# Fitting a nanobody to the helices of ribosomal protein L30E

On ribosomal protein L30E from Oscillospiraceae, the nanobody in this design run covered a mostly helical surface, where hydrophobic side chains lay among several lysines. All structures and binding outcomes here came from computation, and none was measured.

The target sequence: MSVSKEKLFGLLTICRKAGRMTMGFDSVKESILTDKAKAVFLASDISAKTEKEVRFFADQKAVPVHCIDATIAEIEFSVGRKAGVIGICDEGFAKKLTELIG

The starting nanobody: QVQLQESGGGLVQAGGSLRLSCAASGRTSSIFAMGWYRQAPGKERELVATILNDGSTFYADSVRGRFTIARDNAKNTVYLQMNSLNPEDTAVYYCNALVGLGSPIAFEDYWGQGTQVTVSS

In silico complex, binder last:
Amino acid sequence: MSVSKEKLFGLLTICRKAGRMTMGFDSVKESILTDKAKAVFLASDISAKTEKEVRFFADQKAVPVHCIDATIAEIEFSVGRKAGVIGICDEGFAKKLTELIG
Amino acid sequence: QVQLQESGGGLVQAGGSLRLSCAASGRTSSIFAMGWYRQAPGKERELVATILNDGSTFYADSVRGRFTIARDNAKNTVYLQMNSLNPEDTAVYYCNALVGLGSPIAFEDYWGQGTQVTVSS
């Protein structure tokens, strides 16, 4: 069991409960285009096509994009919804998540 | 299992202060985070403040600079110091503990019964 993986999923759970997280390509794209997303996180097994599309929209708005050590299946197990793309709509949470990854 | 006991709510005039406490008992070694959420009449429950087991803190924008969350590790108790209260802070405040379940991706919430905070103008 990885300590940083537990911290990653614990913080994602808090972000979801706080209403500061969007999940799925369409919702995350909208959060980028409406200037709500402060960072975007990609599942480790996201398709290359989806990653390219997310990075395209995020780059247009200067929103950082990071890959996380979490598969789509692990995300679904933890948060109850299948998602390869996660948007974080709070600067504090985004900063902490970035520090955990990096 | 984790049990949460809240205290410290009440009635206070605008500009005043209150301090909430939440004591955790039970299997406290697995607590990842503790904090408060609040719910005003007709509104959804919202995060107020949380403190992680590594000491990191997070605050809602509406309370940043006015509220401070702190933890006493020896007592498994978190405190929410609420300063410069205004009537919009009126709500039931719920203590929350997020507990790890022995897997790095599995967590369970525990909630207190809630304590009323009322700020009169």

Residues are numbered sequentially along each chain, without an antibody numbering scheme. At the start, the binder's Phe32 in CDR1 lay on the target's Lys7, Gly10 and Ile14, while Phe58 in CDR2 covered the target's Leu11, Gly92, Phe93 and Lys96. CDR3 stretched from the target's N-terminus to its Lys17 and Phe77. Each candidate was built from the best design so far, called the parent.

## The CDR loops along the first helix

Against the target, the L52Y/S103Y/P104F form was predicted to perform worse than the parent. In CDR2, Tyr52 reached the target's Leu11, Ile14 and Lys96, where leucine had only grazed Ile14. Neither new ring in CDR3 found a steady partner, however, and Pro104's contacts with the target's Met1, Lys5 and Glu6 disappeared. That loss may have outweighed the gain.

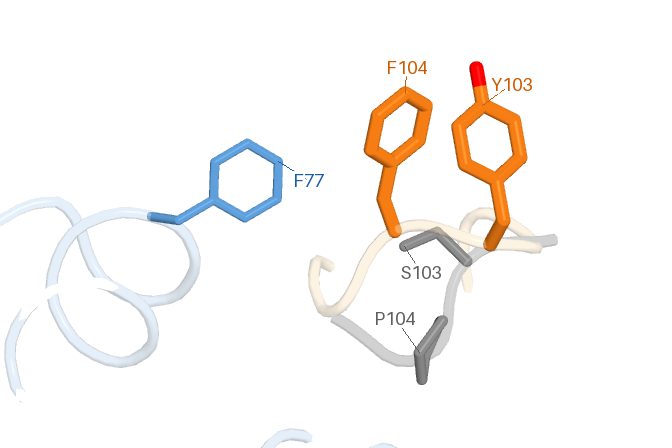
P104F and S103Y near the target's Phe77, with the old binder laid onto the new pose, old side chains in gray, new ones in orange and target residues in blue. Here and below, any dashes link polar atoms that lie close in one sampled model; the text goes by what most predictions agree on, which may be fewer bonds.

Introduced into the binder, F32G/L52F/D109E gave a predicted affinity that was severely compromised. The candidate had no reliable modelled position on the target, so its contacts could not be read. It had given up the Phe32 ring and lengthened Asp109, the CDR3 salt-bridge partner of the target's Lys17, but the effects could not be separated.

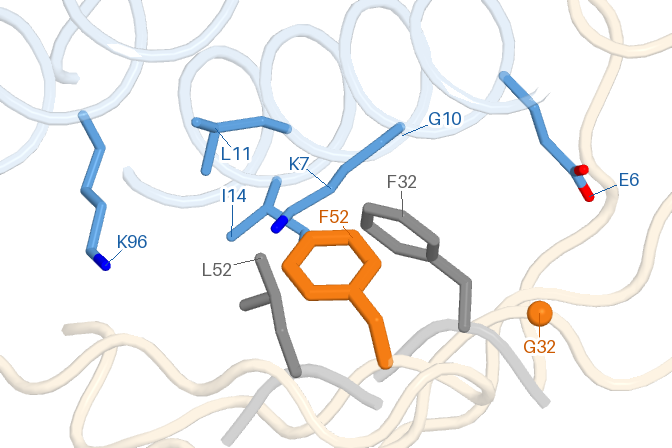
L52F and F32G with the target's Lys7, Gly10, Leu11, Ile14 and Lys96.

The predicted effect of T28I/F32L/G100F/I105G was much weaker binding. Leu32 retained only the target's Gly10, and Gly105 gave up isoleucine's packing around the target's Phe9 and Phe77 and its backbone hydrogen bond to Ser78. Phe100 picked up the target's Met1 and Glu6, while position 28 stayed clear of the interface. The whole binder shifted, and its framework Tyr37 left the target's Lys17.

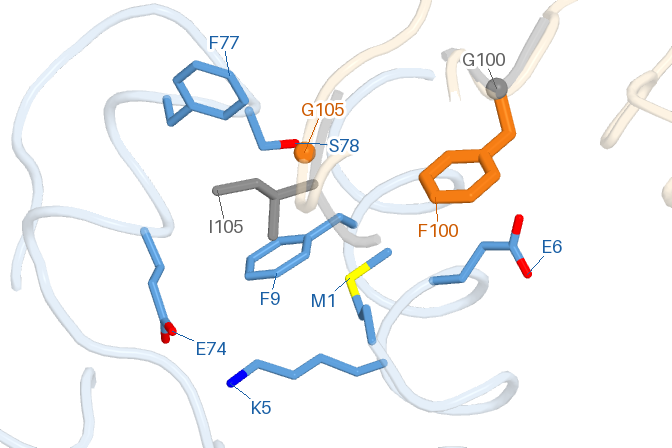
I105G and G100F with the target's Met1, Glu6, Phe9, Phe77 and Ser78.

F32T/T50M/P104Y was computed to be strongly unfavorable for binding. Met50 in CDR2 settled on the target's Ile14 and Tyr104 on its Met1, Glu6 and Phe9, but the small, polar Thr32 held no steady contact. The binder moved again, and its Phe58 slipped off the target's Leu11 and Lys96.

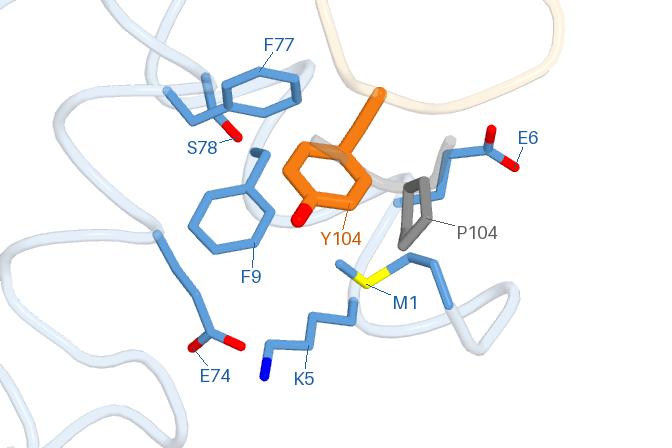
P104Y with the target's Met1, Lys5, Glu6, Phe9 and Phe77.

## CDR3 and CDR2 at opposite ends of the patch

A single change was made to the binder, I105L, and predicted binding stayed about the same. Leucine lost the target's Lys5 but preserved the packing on Phe9, Glu74 and Phe77 and the backbone hydrogen bond to Ser78. This spot seemed indifferent to where the side chain branched.

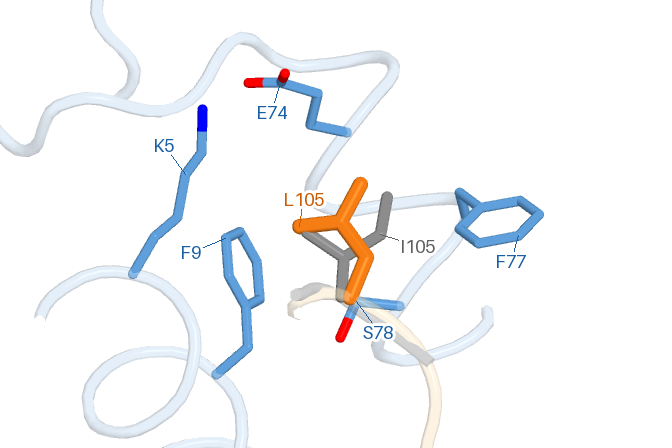
I105L with the target's Lys5, Phe9, Glu74, Phe77 and Ser78.

The N53D/G100Y/L101P form was expected to outperform the parent against the target. In CDR2, where asparagine had lacked a partner, Asp53 formed a salt bridge with the target's Lys7. Tyr100 rested on the target's Glu6, which glycine had only brushed, and Pro101 came into light contact with it too. The binder's Phe32 gained the target's Leu11, although Pro104 let go of the N-terminal residues. Charge pairing and fuller packing were both plausible contributors, and this candidate became the parent.

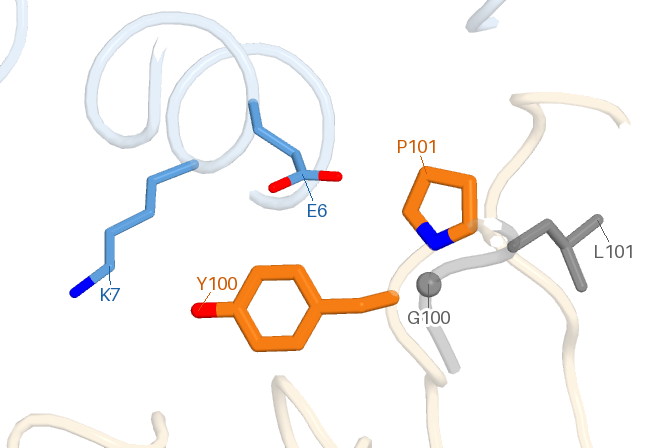
G100Y and L101P with the target's Glu6 and Lys7.

With F58W/N96A/Y100A/P101A, the modelled affinity was roughly conserved. Trp58 kept the target's Phe93 but traded Leu11, Gly92 and Lys96 for Ala18, Arg20 and a hydrogen bond to Asp90. In CDR3, Ala96 lost asparagine's hydrogen bond to the target's Lys17, Ala101 made no steady contact, and Ala100 still reached the target's Glu6. Gains and losses may have cancelled, and the parent was retained.

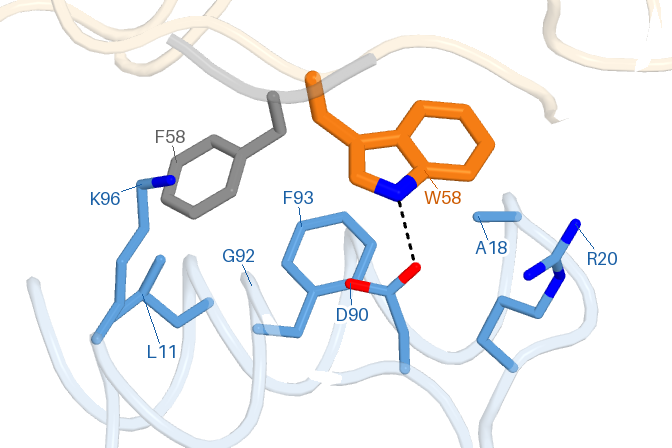
F58W with the target's Leu11, Ala18, Arg20, Asp90, Phe93 and Lys96.

A33Y/D54E/F58L/Y100F was predicted to make binding much weaker. Tyr33, replacing an alanine that had skimmed the target's Ile14, covered Gly10 and Ile14 and hydrogen-bonded to the backbone of Lys7. Its neighbor Phe32 lost the target's Gly10, Leu11 and Ile14, which suggested that the two rings competed for one space. Glu54 moved its salt bridge from the target's Lys96 to Lys7, Leu58 fell short of Leu11, and Phe100 stayed on Glu6.

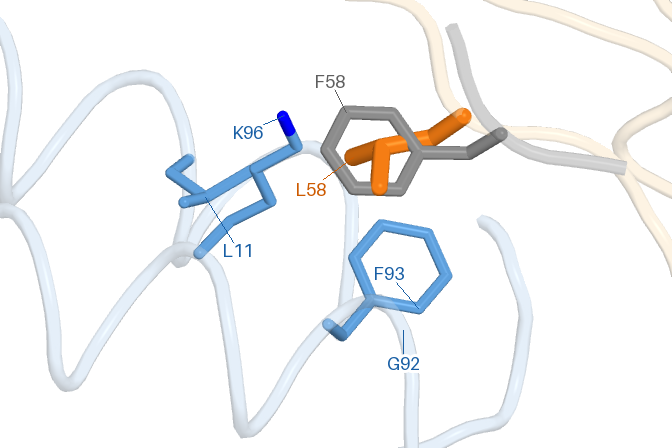
F58L with the target's Leu11, Gly92, Phe93 and Lys96.

On its own, I105G was computed to be favorable. In this parent, isoleucine had packed only on the target's Met1 and Phe77, and glycine just skimmed Phe77 and Ser78. The contacts did not explain the gain, though glycine may have let the loop relax. The same change had appeared in a much poorer candidate, a reminder that a grouped result says little about any one member. Gly105 was carried forward.

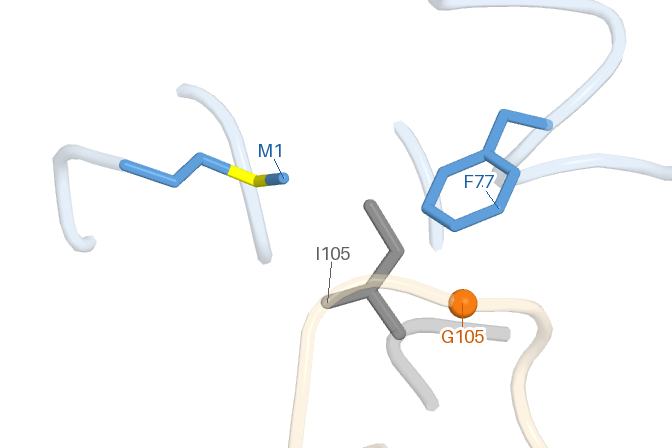
I105G with the target's Met1 and Phe77.

## Around the target's Gly10, Leu11 and Phe93

The next change was F58Y, and the predicted outcome for binding was a decline. The added hydroxyl allowed a hydrogen bond to the target's Asp90, and the ring stayed on Phe93 while leaving Leu11, Gly92 and Lys96. A hydrogen bond that must compete with water was probably poor payment for that packing. Tryptophan had made a similar move, but with added contacts to Ala18 and Arg20.

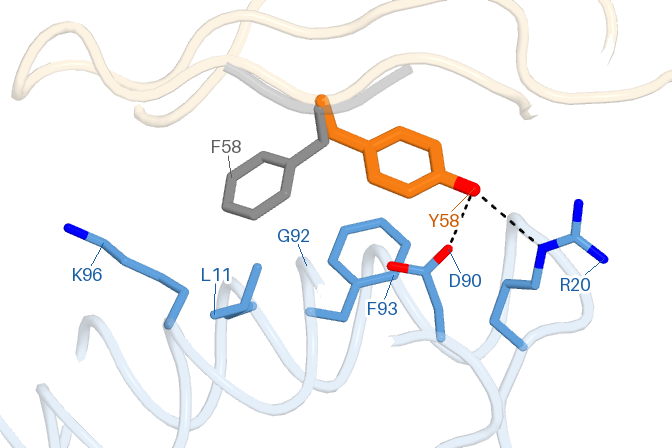
F58Y with the target's Leu11, Asp90, Gly92, Phe93 and Lys96.

Against the target, the F32L/L52E/F58W/Y100K form was modelled as worse than the parent. Glu52 replaced leucine's glancing contacts with salt bridges to the target's Lys7 and Lys96, and Lys100 remained on Glu6. Meanwhile Leu32 lost the target's Leu11 and Ile14, and Trp58 turned from Leu11 toward Ala18 and Asp90. The extra charge pairs apparently could not make up for uncovering hydrophobic surface.

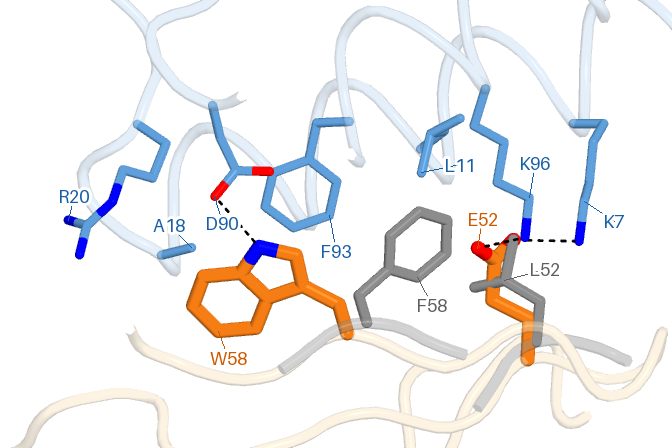
F58W and L52E with the target's Lys7, Leu11, Asp90, Phe93 and Lys96.

Introduced alone, F32I gave a sharply reduced predicted affinity. Phenylalanine had spanned the target's Lys7, Gly10, Leu11 and Ile14, whereas isoleucine touched only Gly10. Glycine has no side chain, so it leaves a shallow opening on a helix that a flat ring can fill. Being hydrophobic was evidently not enough here, and reach and shape seemed to matter.

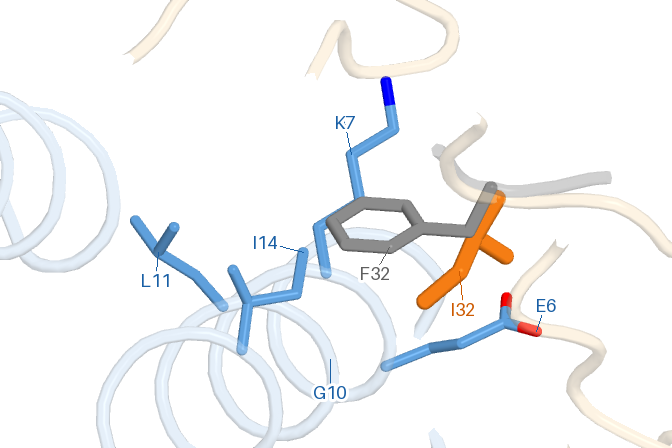
F32I with the target's Lys7, Gly10, Leu11 and Ile14.

The expected effect of L52Q/S56A/F58K, all in CDR2, was far weaker binding. Gln52, like leucine, made only marginal contact. Ala56 lost serine's hydrogen bond and packing with the target's Lys96. Lys58 paired with the target's Asp90 and still touched Phe93, but abandoned Leu11, Gly92 and Lys96. The loosened hold around Lys96 and Leu11 was a likely cause.

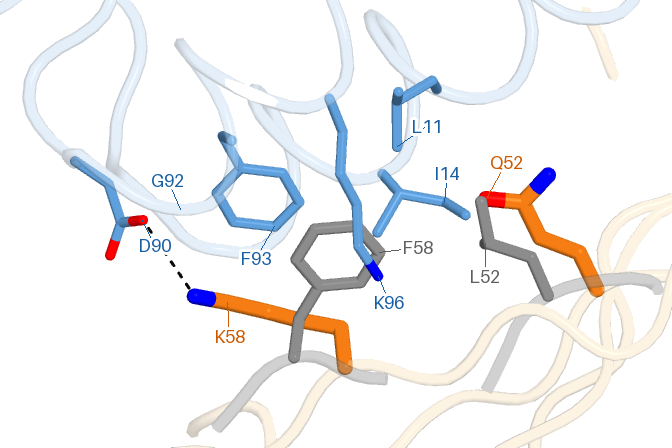
F58K and L52Q with the target's Leu11, Ile14, Asp90, Phe93 and Lys96.

## The target's Phe77 and the charged flanks of its first helix

P104I had essentially no effect on computed binding. Proline had by now come to rest on the target's Phe77, and isoleucine did the same. Either nonpolar side chain seemed adequate at this edge, and the parent kept its proline.

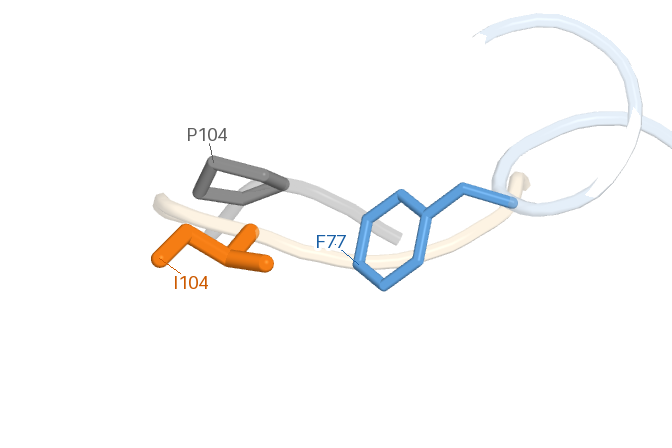
P104I with the target's Phe77.

Another single change was made, F32E, and the predicted result was a steep decline. Glutamate formed a salt bridge with the target's Lys7, but sat close to the like-charged Glu6 and left Gly10, Leu11 and Ile14. Repulsion may have contributed, although uncharged isoleucine had also fared badly, pointing to the missing ring as the shared problem.

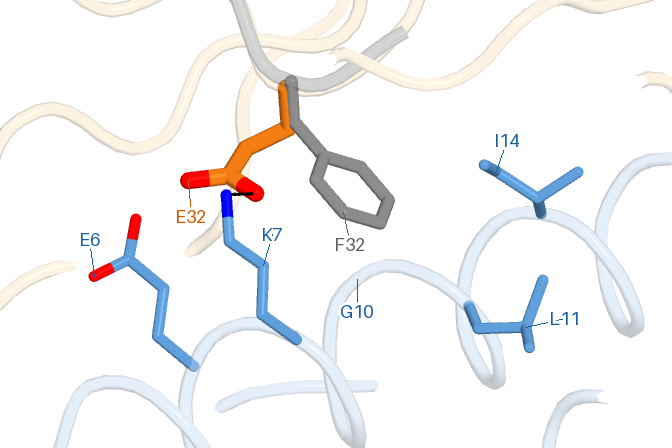
F32E with the target's Glu6, Lys7, Gly10, Leu11 and Ile14.

The T28I/A33S/N96D/E108Y form was predicted to bind the target better than the parent. The binder's Asn96 no longer had a steady partner, and Asp96 formed a salt bridge with the target's Lys17. The framework's Tyr37 and Trp111 also closed onto that lysine, and the binder's Thr50 reached the target's Phe93. Ser33 grazed the target's Ile14 as alanine had, while positions 28 and 108 stayed off the interface. Enclosing Lys17 was the most visible explanation, though no change was tested alone. All four were kept.

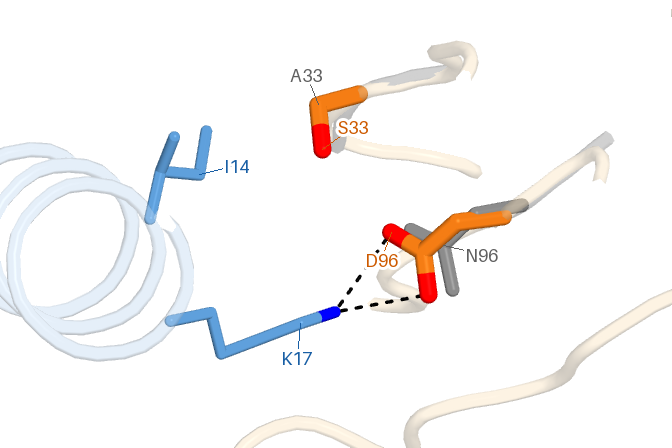
N96D and A33S with the target's Ile14 and Lys17.

## What this surface asks of a binder

That last candidate was the best overall, with a confidently modelled interface and far better predicted binding than the start. It carried T28I/A33S/N53D/N96D/G100Y/L101P/I105G/E108Y.

The final nanobody: QVQLQESGGGLVQAGGSLRLSCAASGRISSIFSMGWYRQAPGKERELVATILDDGSTFYADSVRGRFTIARDNAKNTVYLQMNSLNPEDTAVYYCDALVYPGSPGAFYDYWGQGTQVTVSS

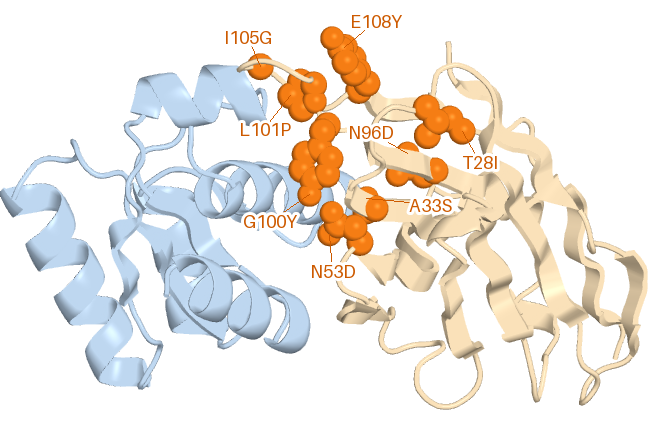
The final complex, with the target in pale blue, the binder in pale orange and side chains that differ from the start as orange spheres.

The predictions favored phenylalanine at binder position 32, over the target's Gly10, Leu11 and Ile14, and at position 58, between the target's Leu11 and Phe93. The binder's Leu47, Leu98 and Phe107 supplied further hydrophobic packing, though they were never varied.

Around that core, the best design met the target's lysines with acids: Asp53 for Lys7, Asp54 with help from Ser56 for Lys96, and Asp96 and Asp109 for Lys17. CDR3 was more forgiving near the target's Phe77, accepting proline or isoleucine at 104 and favoring glycine at 105 in the later parent.

The predictions argued against smaller or charged side chains at 32, and probably against a bulky neighbor at 33. They also disfavored giving up the packing at 58 just to reach the target's Asp90. Salt bridges accompanied gains when they were added around the two phenylalanines, and losses when they came at the expense of either.